The target is the anti-anti-sigma regulatory factor (antagonist of anti-sigma factor) from Pseudonocardiaceae.

Target sequence: MSTTTSIVGLGDVLLVTIQGELSDDDALRLQEELTTRVADTGARGVLIDISGLEIVDSFLARTLHDIAGASALLAARTVVVGMRPEVAITLVELGLTLPGLETALTVSCGLSLLNGTGSR

Starting minibinder sequence: SEEELSEEEKRAKTIVEFITAAIEQWKEGRGSISKEEFVKRLKKIIKKLGPDVAKFFNPEEKELLKEILSQ

Co-folded model of the target and the binder:
């Protein structure tokens, strides 16, 4: 069982990619590393690409919520992108709608959301 | 002109957003779910939704649902 996460800069936005399943330790490390990168770079937004995830549960939902909360304390918005159809359906079935998080279909759409004062 | 939504209304709108996004992504060929499984699971979700959630679908979204559920 392996987990792959990465954080890449896209200008003043950070792109986080999550593949595989997150353990408790992996989630804590990701949150700490991401928070440090937001603080160090002054990123105004975080895009979390979950297109590599086929299975979703309450732990993932909580991890995303905690990341968004931590990032918001540093004045960064968080957008979840790339949610597969089966993932979105599973979140609804489990009642895990990611309250407080913004979503977009793709990285490109997520970037547009973060850049616009208007919704485009 | 109520700009503030209750927590329940916010949740309902998010459910609508996720359902709509799932349909759009599936129509674009994203994901590994079969048409039969997708429609079956979507029908179960819609059956469980109350009218309080259903009212948050706009007309375009309702047409998308009708198209999918008529399969």
């Amino acid at each position: 069982m392996s987990t792959t996460t990465s954080i890449v800069g896209l200008g003043d936005v950070l792109l986080v990619t999550i593949q595989g399943e997150l353990s408790d330790d992996d989630a804590l490390r990701l949150q700490e590393e991401l928070t440090t990168r937001v603080a160090d770079t002054g990123a105004r937004g975080v895009l979390i690409d979950i297109s590599g995830l086929e299975i979703v549960d309450s732990f993932l939902a909580r991890t995303l919520h905690d990341i968004a909360g931590a990032s918001a304390l540093l004045a960064a918005r968080t957008v979840v992108v790339g949610m597969r159809p089966e993932v979105a359906i599973t979140l609804v079935e489990l009642g895990l709608t990611l309250p407080g998080l913004e979503t977009a279909l793709t990285v490109s759409c997520g970037l547009s959301l973060l850049n616009g004062t208007g919704s485009r | 002109s109520e700009e503030e939504l209750s927590e329940e209304e916010k949740r309902a709108k998010t459910i609508v957003e996720f359902i709509t996004a799932a349909i759009e992504q599936w129509k674009e060929g994203r994901g590994s779910i079969s048409k039969e499984e997708f429609v079956k699971r979507l029908k179960k979700i819609i059956k469980k939704l109350g009218p309080d959630v259903a009212k948050f679908f706009n007309p375009e979204e309702k047409e998308l649902l009708k198209e999918i559920l008529s399969q």

All structures and outcomes here are computed rather than measured, so the effects are plausible but untested predictions.

Round 1. What does A22Y+I45L, in the binder's first and second helices, do to the starting design?

Result: Predicted affinity decreases sharply, and the starting design remains the parent. Its A22 lies against target P85 and I89, and its I45 against target I89, V92 and E93. The variant cannot be placed reliably on the target. Tyrosine may be too large for alanine's space, but the two replacements cannot be judged separately.

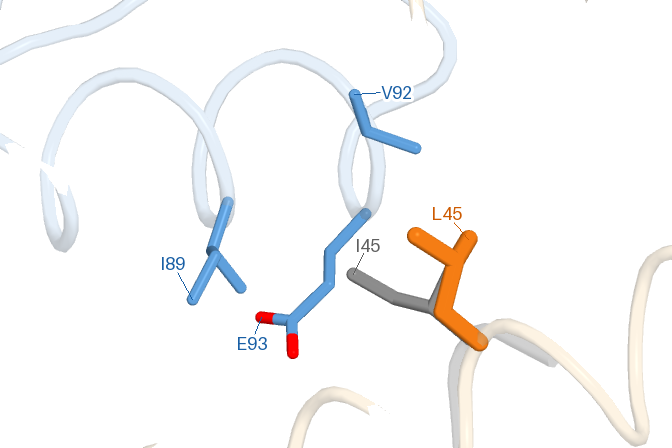
I45L beside target I89, V92 and E93, with the old side chain gray, the new one orange and target residues blue. In every panel, a dashed line is a polar contact in that particular model; a bond that most other predictions lack is treated as absent in the text.

Round 2. How does A22K+R41L, in the same two helices, compare with the parent?

Result: It scores far below and is discarded. Binder R41 had rested on target I89, hydrogen-bonded to T90 and formed a salt bridge with E93. Leucine can make neither polar interaction, and lysine brings length and charge to a nonpolar spot. Either could matter, but no dependable model of the complex emerges.

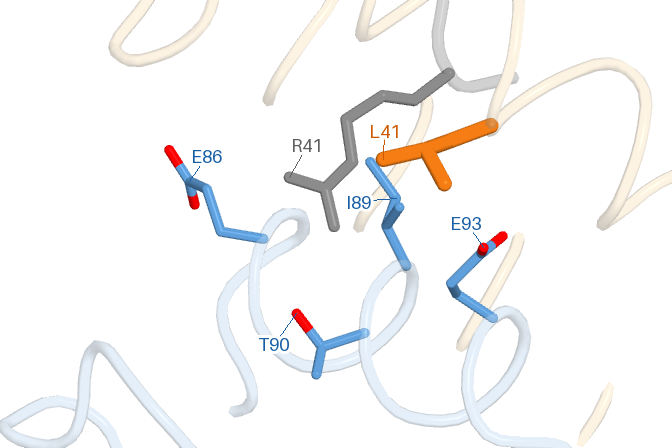
R41L with target E86, I89, T90 and E93.

Round 3. What follows from F18S+A21I in the first helix?

Result: A predicted loss, so the parent stays. Binder F18 had covered target M83, L91, V92, T97 and T103, whereas serine only grazes A88 and V92. Binder I21 gains contact with target T103, and binder E24 with target L105, but these additions probably cannot make up for the missing ring.

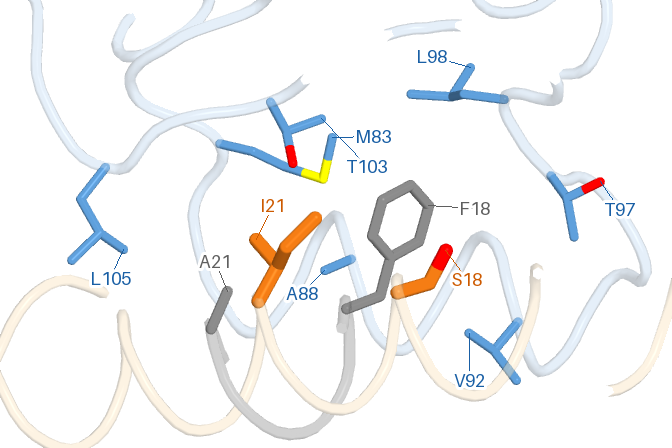
F18S+A21I near target M83, A88, V92, T97, T103 and L105.

Round 4. How does the binder fare with I45A+L64Q, in its second and fourth helices?

Result: Predicted affinity is essentially unchanged, and the parent is retained. Alanine gives up isoleucine's packing against target I89, V92 and E93, keeping only a light touch on V92. Binder I15 now meets V92, which may compensate. Binder position 64 has no lasting target contact in either form.

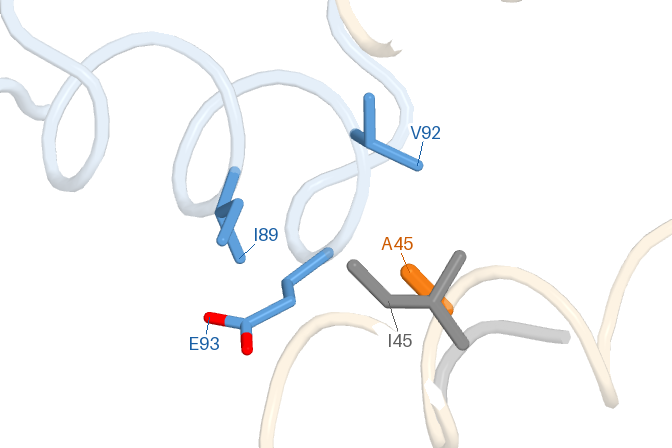
I45A next to target I89, V92 and E93.

Round 5. What is the effect of A21F+R41Y, in the first and second helices?

Result: A large predicted loss, and the pair is dropped. Binder A21 had only brushed target L105, while binder R41 engaged target I89, T90 and E93. With no trustworthy bound arrangement to inspect, removal of the salt bridge and crowding by the rings are only possible explanations.

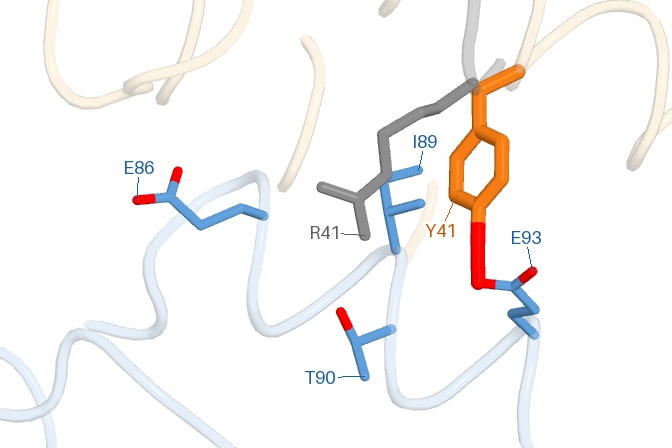
R41Y with target E86, I89, T90 and E93.

Round 6. Where does R30F+I45M, in a loop and the second helix, leave the design?

Result: It underperforms in silico and is set aside. Methionine keeps target I89 and V92 but no longer lies against E93. Binder R30 had skimmed target S51, G82 and P85, and phenylalanine skims only P85. These small shifts do not clearly explain the loss, since alanine at 45 shed more contact in a neutral round.

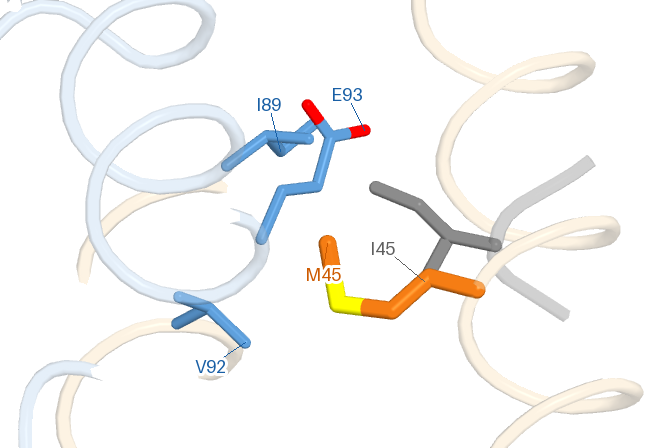
I45M beside target I89, V92 and E93.

Round 7. What happens with I15T+K48R, in the first and second helices?

Result: Predicted affinity increases, and this design becomes the parent. Threonine's hydroxyl turns packing against target T97 into a hydrogen bond. Arginine bonds to the backbone of target E93, where lysine had no stable partner. Binder E17 also bonds to the backbone of target T103, and binder I19 takes over from F18 against target V92. The added polar contacts may help, though neither replacement is tested alone.

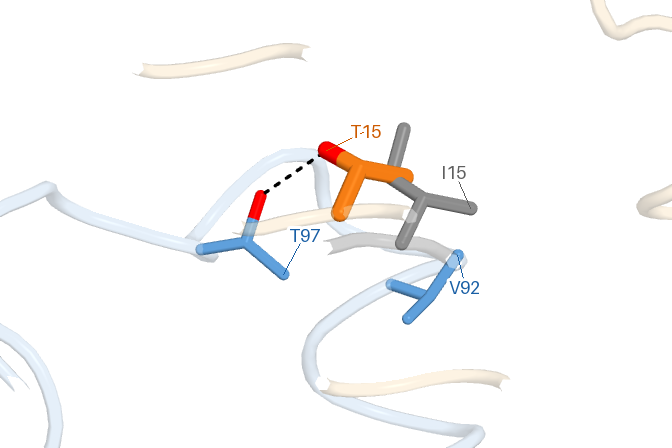
I15T with target V92 and T97.

Round 8. How does Q25M+L42V, in the first and second helices, compare?

Result: It scores far below the parent and is not kept. Methionine preserves packing on target M83, P85 and L105, but cannot reproduce glutamine's hydrogen bonds to the backbone of A104 and L105. The bonds from binder T15 and E17 also vanish. Binder residue 42 hardly reaches target I89 either way, so the lost amide is a likely factor, although valine could disturb the binder's own packing.

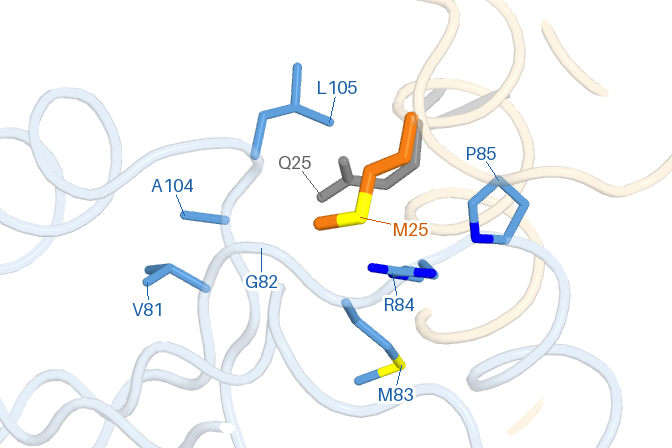
Q25M near target M83, P85, A104 and L105.

Round 9. What does F18W+S32A, in the first helix and the following loop, do?

Result: Predicted affinity decreases steeply, leaving the parent in place. Tryptophan reaches target A88 and L98 but leaves T97, and binder T15 and E17 lose their hydrogen bonds. Alanine keeps the backbone bond to target E86 but lacks serine's side-chain bond to it. The bigger ring may displace the helix, and the missing hydroxyl may add to the cost.

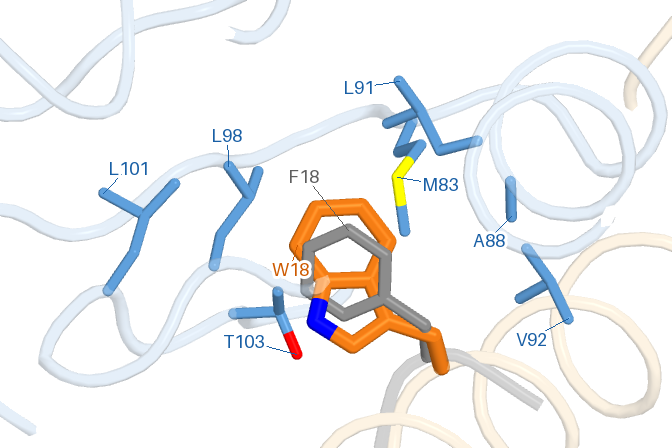
F18W among target M83, A88, L91, L98 and T103.

Round 10. What comes of T15L+V39I, in the first and second helices?

Result: It scores about level with the parent, which stays. Leucine trades the hydrogen bond to target T97 for packing against V92 and T97, suggesting that this position accepts either chemistry. Binder residue 39 makes no persistent target contact before or after.

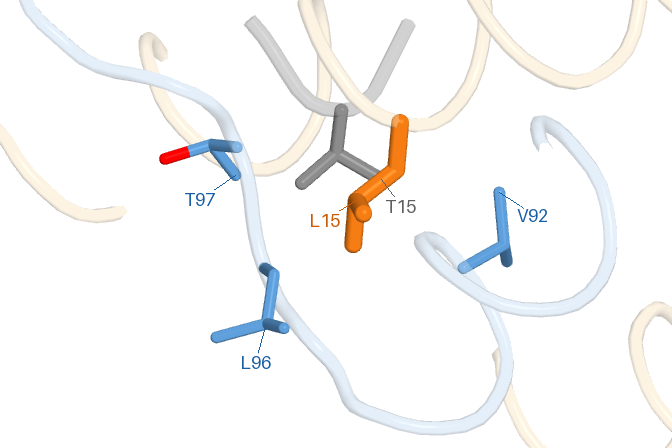
T15L beside target V92, L96 and T97.

Round 11. How does the design respond to T14Q+K55Q, in the first and third helices?

Result: It outperforms the parent in silico and takes its place. Binder T14 had rested against target T97 and L98, while the longer glutamine hydrogen-bonds to the backbone of L98 and L101. Binder R11 now meets target T97, and binder T15 and F18 meet target V92, although T15 and E17 lose their hydrogen bonds. Binder residue 55 stays off the interface, making Q14 the likelier, though unproven, contributor.

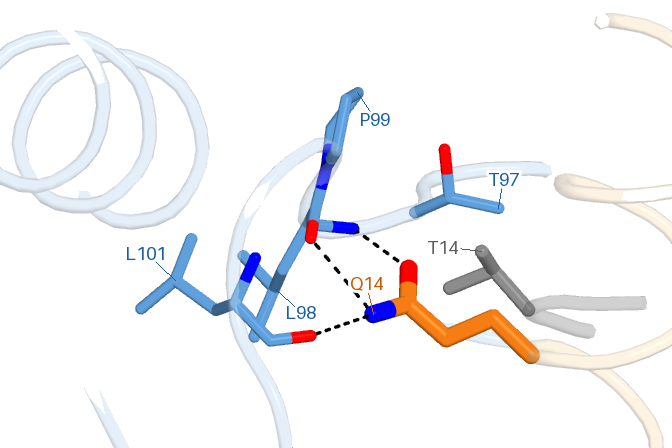
T14Q with target T97, L98, P99 and L101.

Round 12. What is the effect of A21I+A22G, side by side in the first helix?

Result: A predicted gain, and both replacements enter the parent. Where alanine scarcely reached target L105, isoleucine covers M83, T103 and L105. Glycine gives up packing on target P85 and I89, only grazing P85 and A88. Binder E17 bonds to target T103, and binder Q25 to the backbone of target M83. Shrinking one side chain may let its enlarged neighbor settle onto the hydrophobic patch.

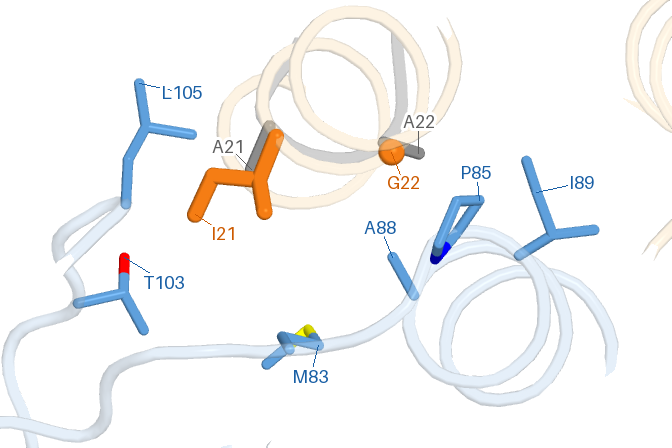
A21I+A22G near target M83, P85, A88, I89, T103 and L105.

Round 13. What follows from L42R+E61D, in the second and fourth helices?

Result: The variant underperforms heavily in silico and is discarded. The shorter aspartate loses the salt bridge from binder E61 to target R120. Arginine, like leucine, hardly meets target I89, but its charge may be unwelcome within the binder's fold. Binder Q25 also loses its bond to target M83.

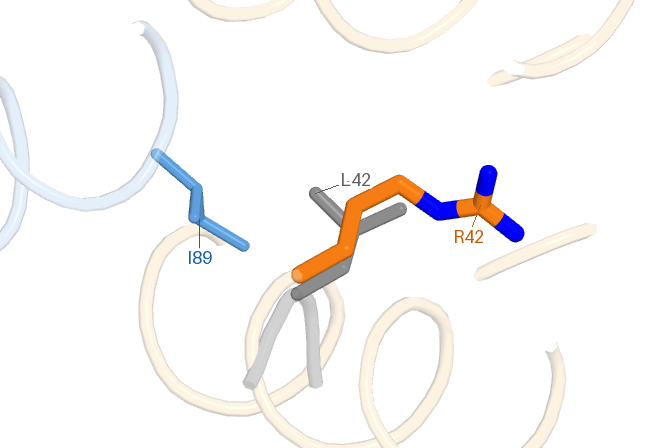
L42R next to target I89.

Round 14. How does Q14H+E17D, in the first helix, fare?

Result: Predicted affinity decreases, so the parent stands. Histidine bonds to the backbone of target T97 and leans on T97 and P99, abandoning glutamine's bonds to L98 and L101. Aspartate loses glutamate's bond to target T103. Both sites appear to depend on reach and geometry as well as polarity.

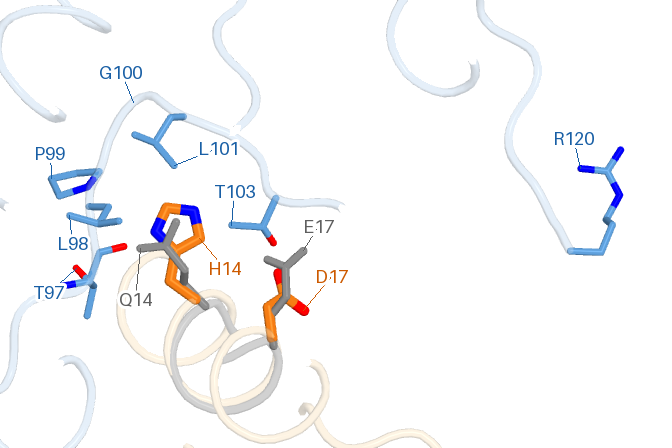
Q14H+E17D with target T97, L98, P99, L101 and T103.

Round 15. What happens with I21Y+S32R, in the first helix and the following loop?

Result: It scores below the parent and is dropped. Tyrosine bonds to the backbone of target M83 but leaves T103. Arginine gains a salt bridge with target E54, yet sits near the positive R84 and loses serine's side-chain bond to E86. Binder Q14 and Q25 lose their bonds to target L101 and M83, respectively. The new contacts seem not to repay what they displace.

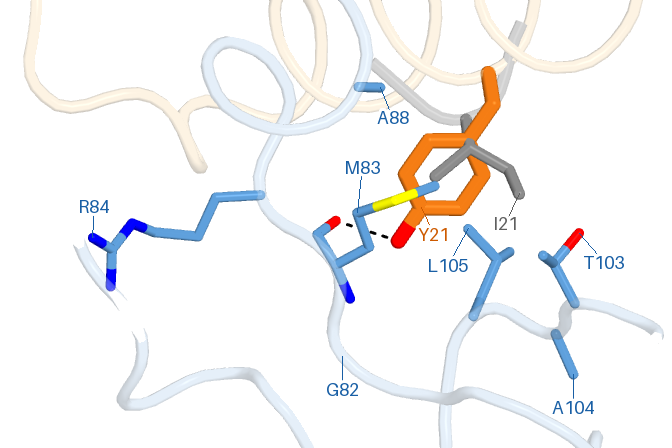
I21Y near target M83, A88, T103 and L105.

Round 16. Where does Q14I+F18P, in the first helix, leave the design?

Result: A large predicted loss, and the parent is retained. Isoleucine touches target T97 and P99, but its side chain cannot hydrogen-bond. Of the ring's contacts with target M83, L91, V92, T97 and L98, proline keeps only V92. Lacking a backbone NH, it may also distort the helix.

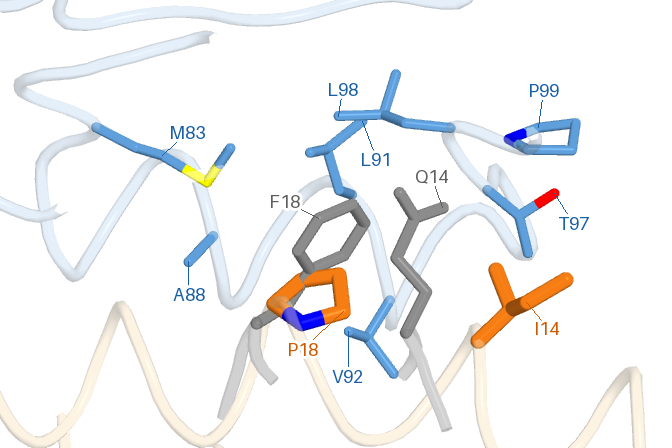
Q14I+F18P among target M83, L91, V92, T97, L98 and P99.

Round 17. What does F18R+N58E, in the first helix and a later loop, do?

Result: Predicted affinity decreases greatly, and neither replacement is kept. Arginine still lies along target M83, V92 and L98, but loses L91 and T97 and brings a charge into largely hydrophobic surroundings. That mismatch is the probable cause, as binder residue 58 has no regular target contact in either form.

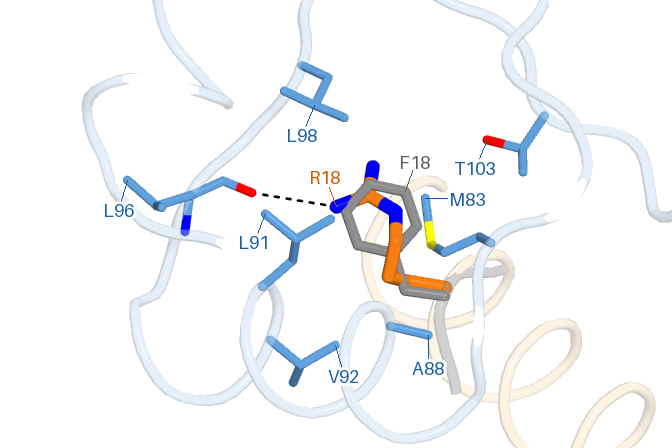
F18R with target M83, L91, V92 and L98.

The best design is the parent from round 12, carrying T14Q+I15T+A21I+A22G+K48R+K55Q. It scores far above the start, and its interface is modelled with confidence.

Final sequence: SEEELSEEEKRAKQTVEFITIGIEQWKEGRGSISKEEFVKRLKKIIKRLGPDVAQFFNPEEKELLKEILSQ

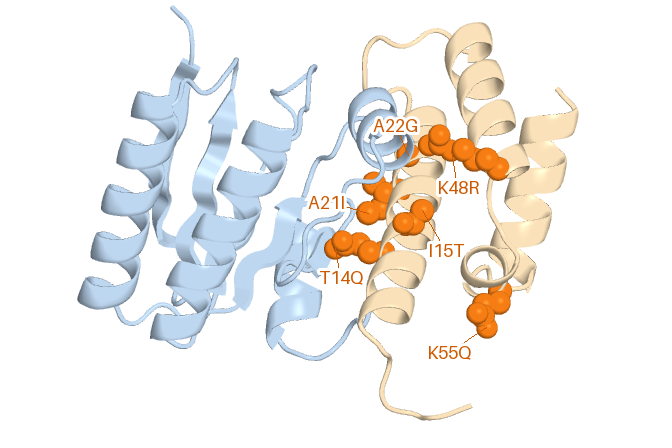
The whole final complex, with the target pale blue, the binder pale orange and side chains that differ from the start as orange spheres.

The predictions favor a hydrophobic center on the binder's first helix: phenylalanine at 18 against target M83, L91, V92 and L98, and isoleucine at 21, paired with glycine at 22, against target M83, T103 and L105.

Around that center they favor polar side chains with suitable reach. Binder Q14, Q25 and R48 hydrogen-bond to the target's backbone, binder E17 and S32 bond to target T103 and E86, and binder R41 and E61 pair with the opposite charges of target E93 and R120. Binder position 15 appears to accept threonine or leucine, and 45 isoleucine or alanine.

The predictions disfavor designs that replace F18, put long or bulky residues at 22 or aromatic ones at 21, alter L42, or remove the salt bridges and the glutamine hydrogen bonds. Because every replacement is tested with a partner, each single-position preference remains an inference.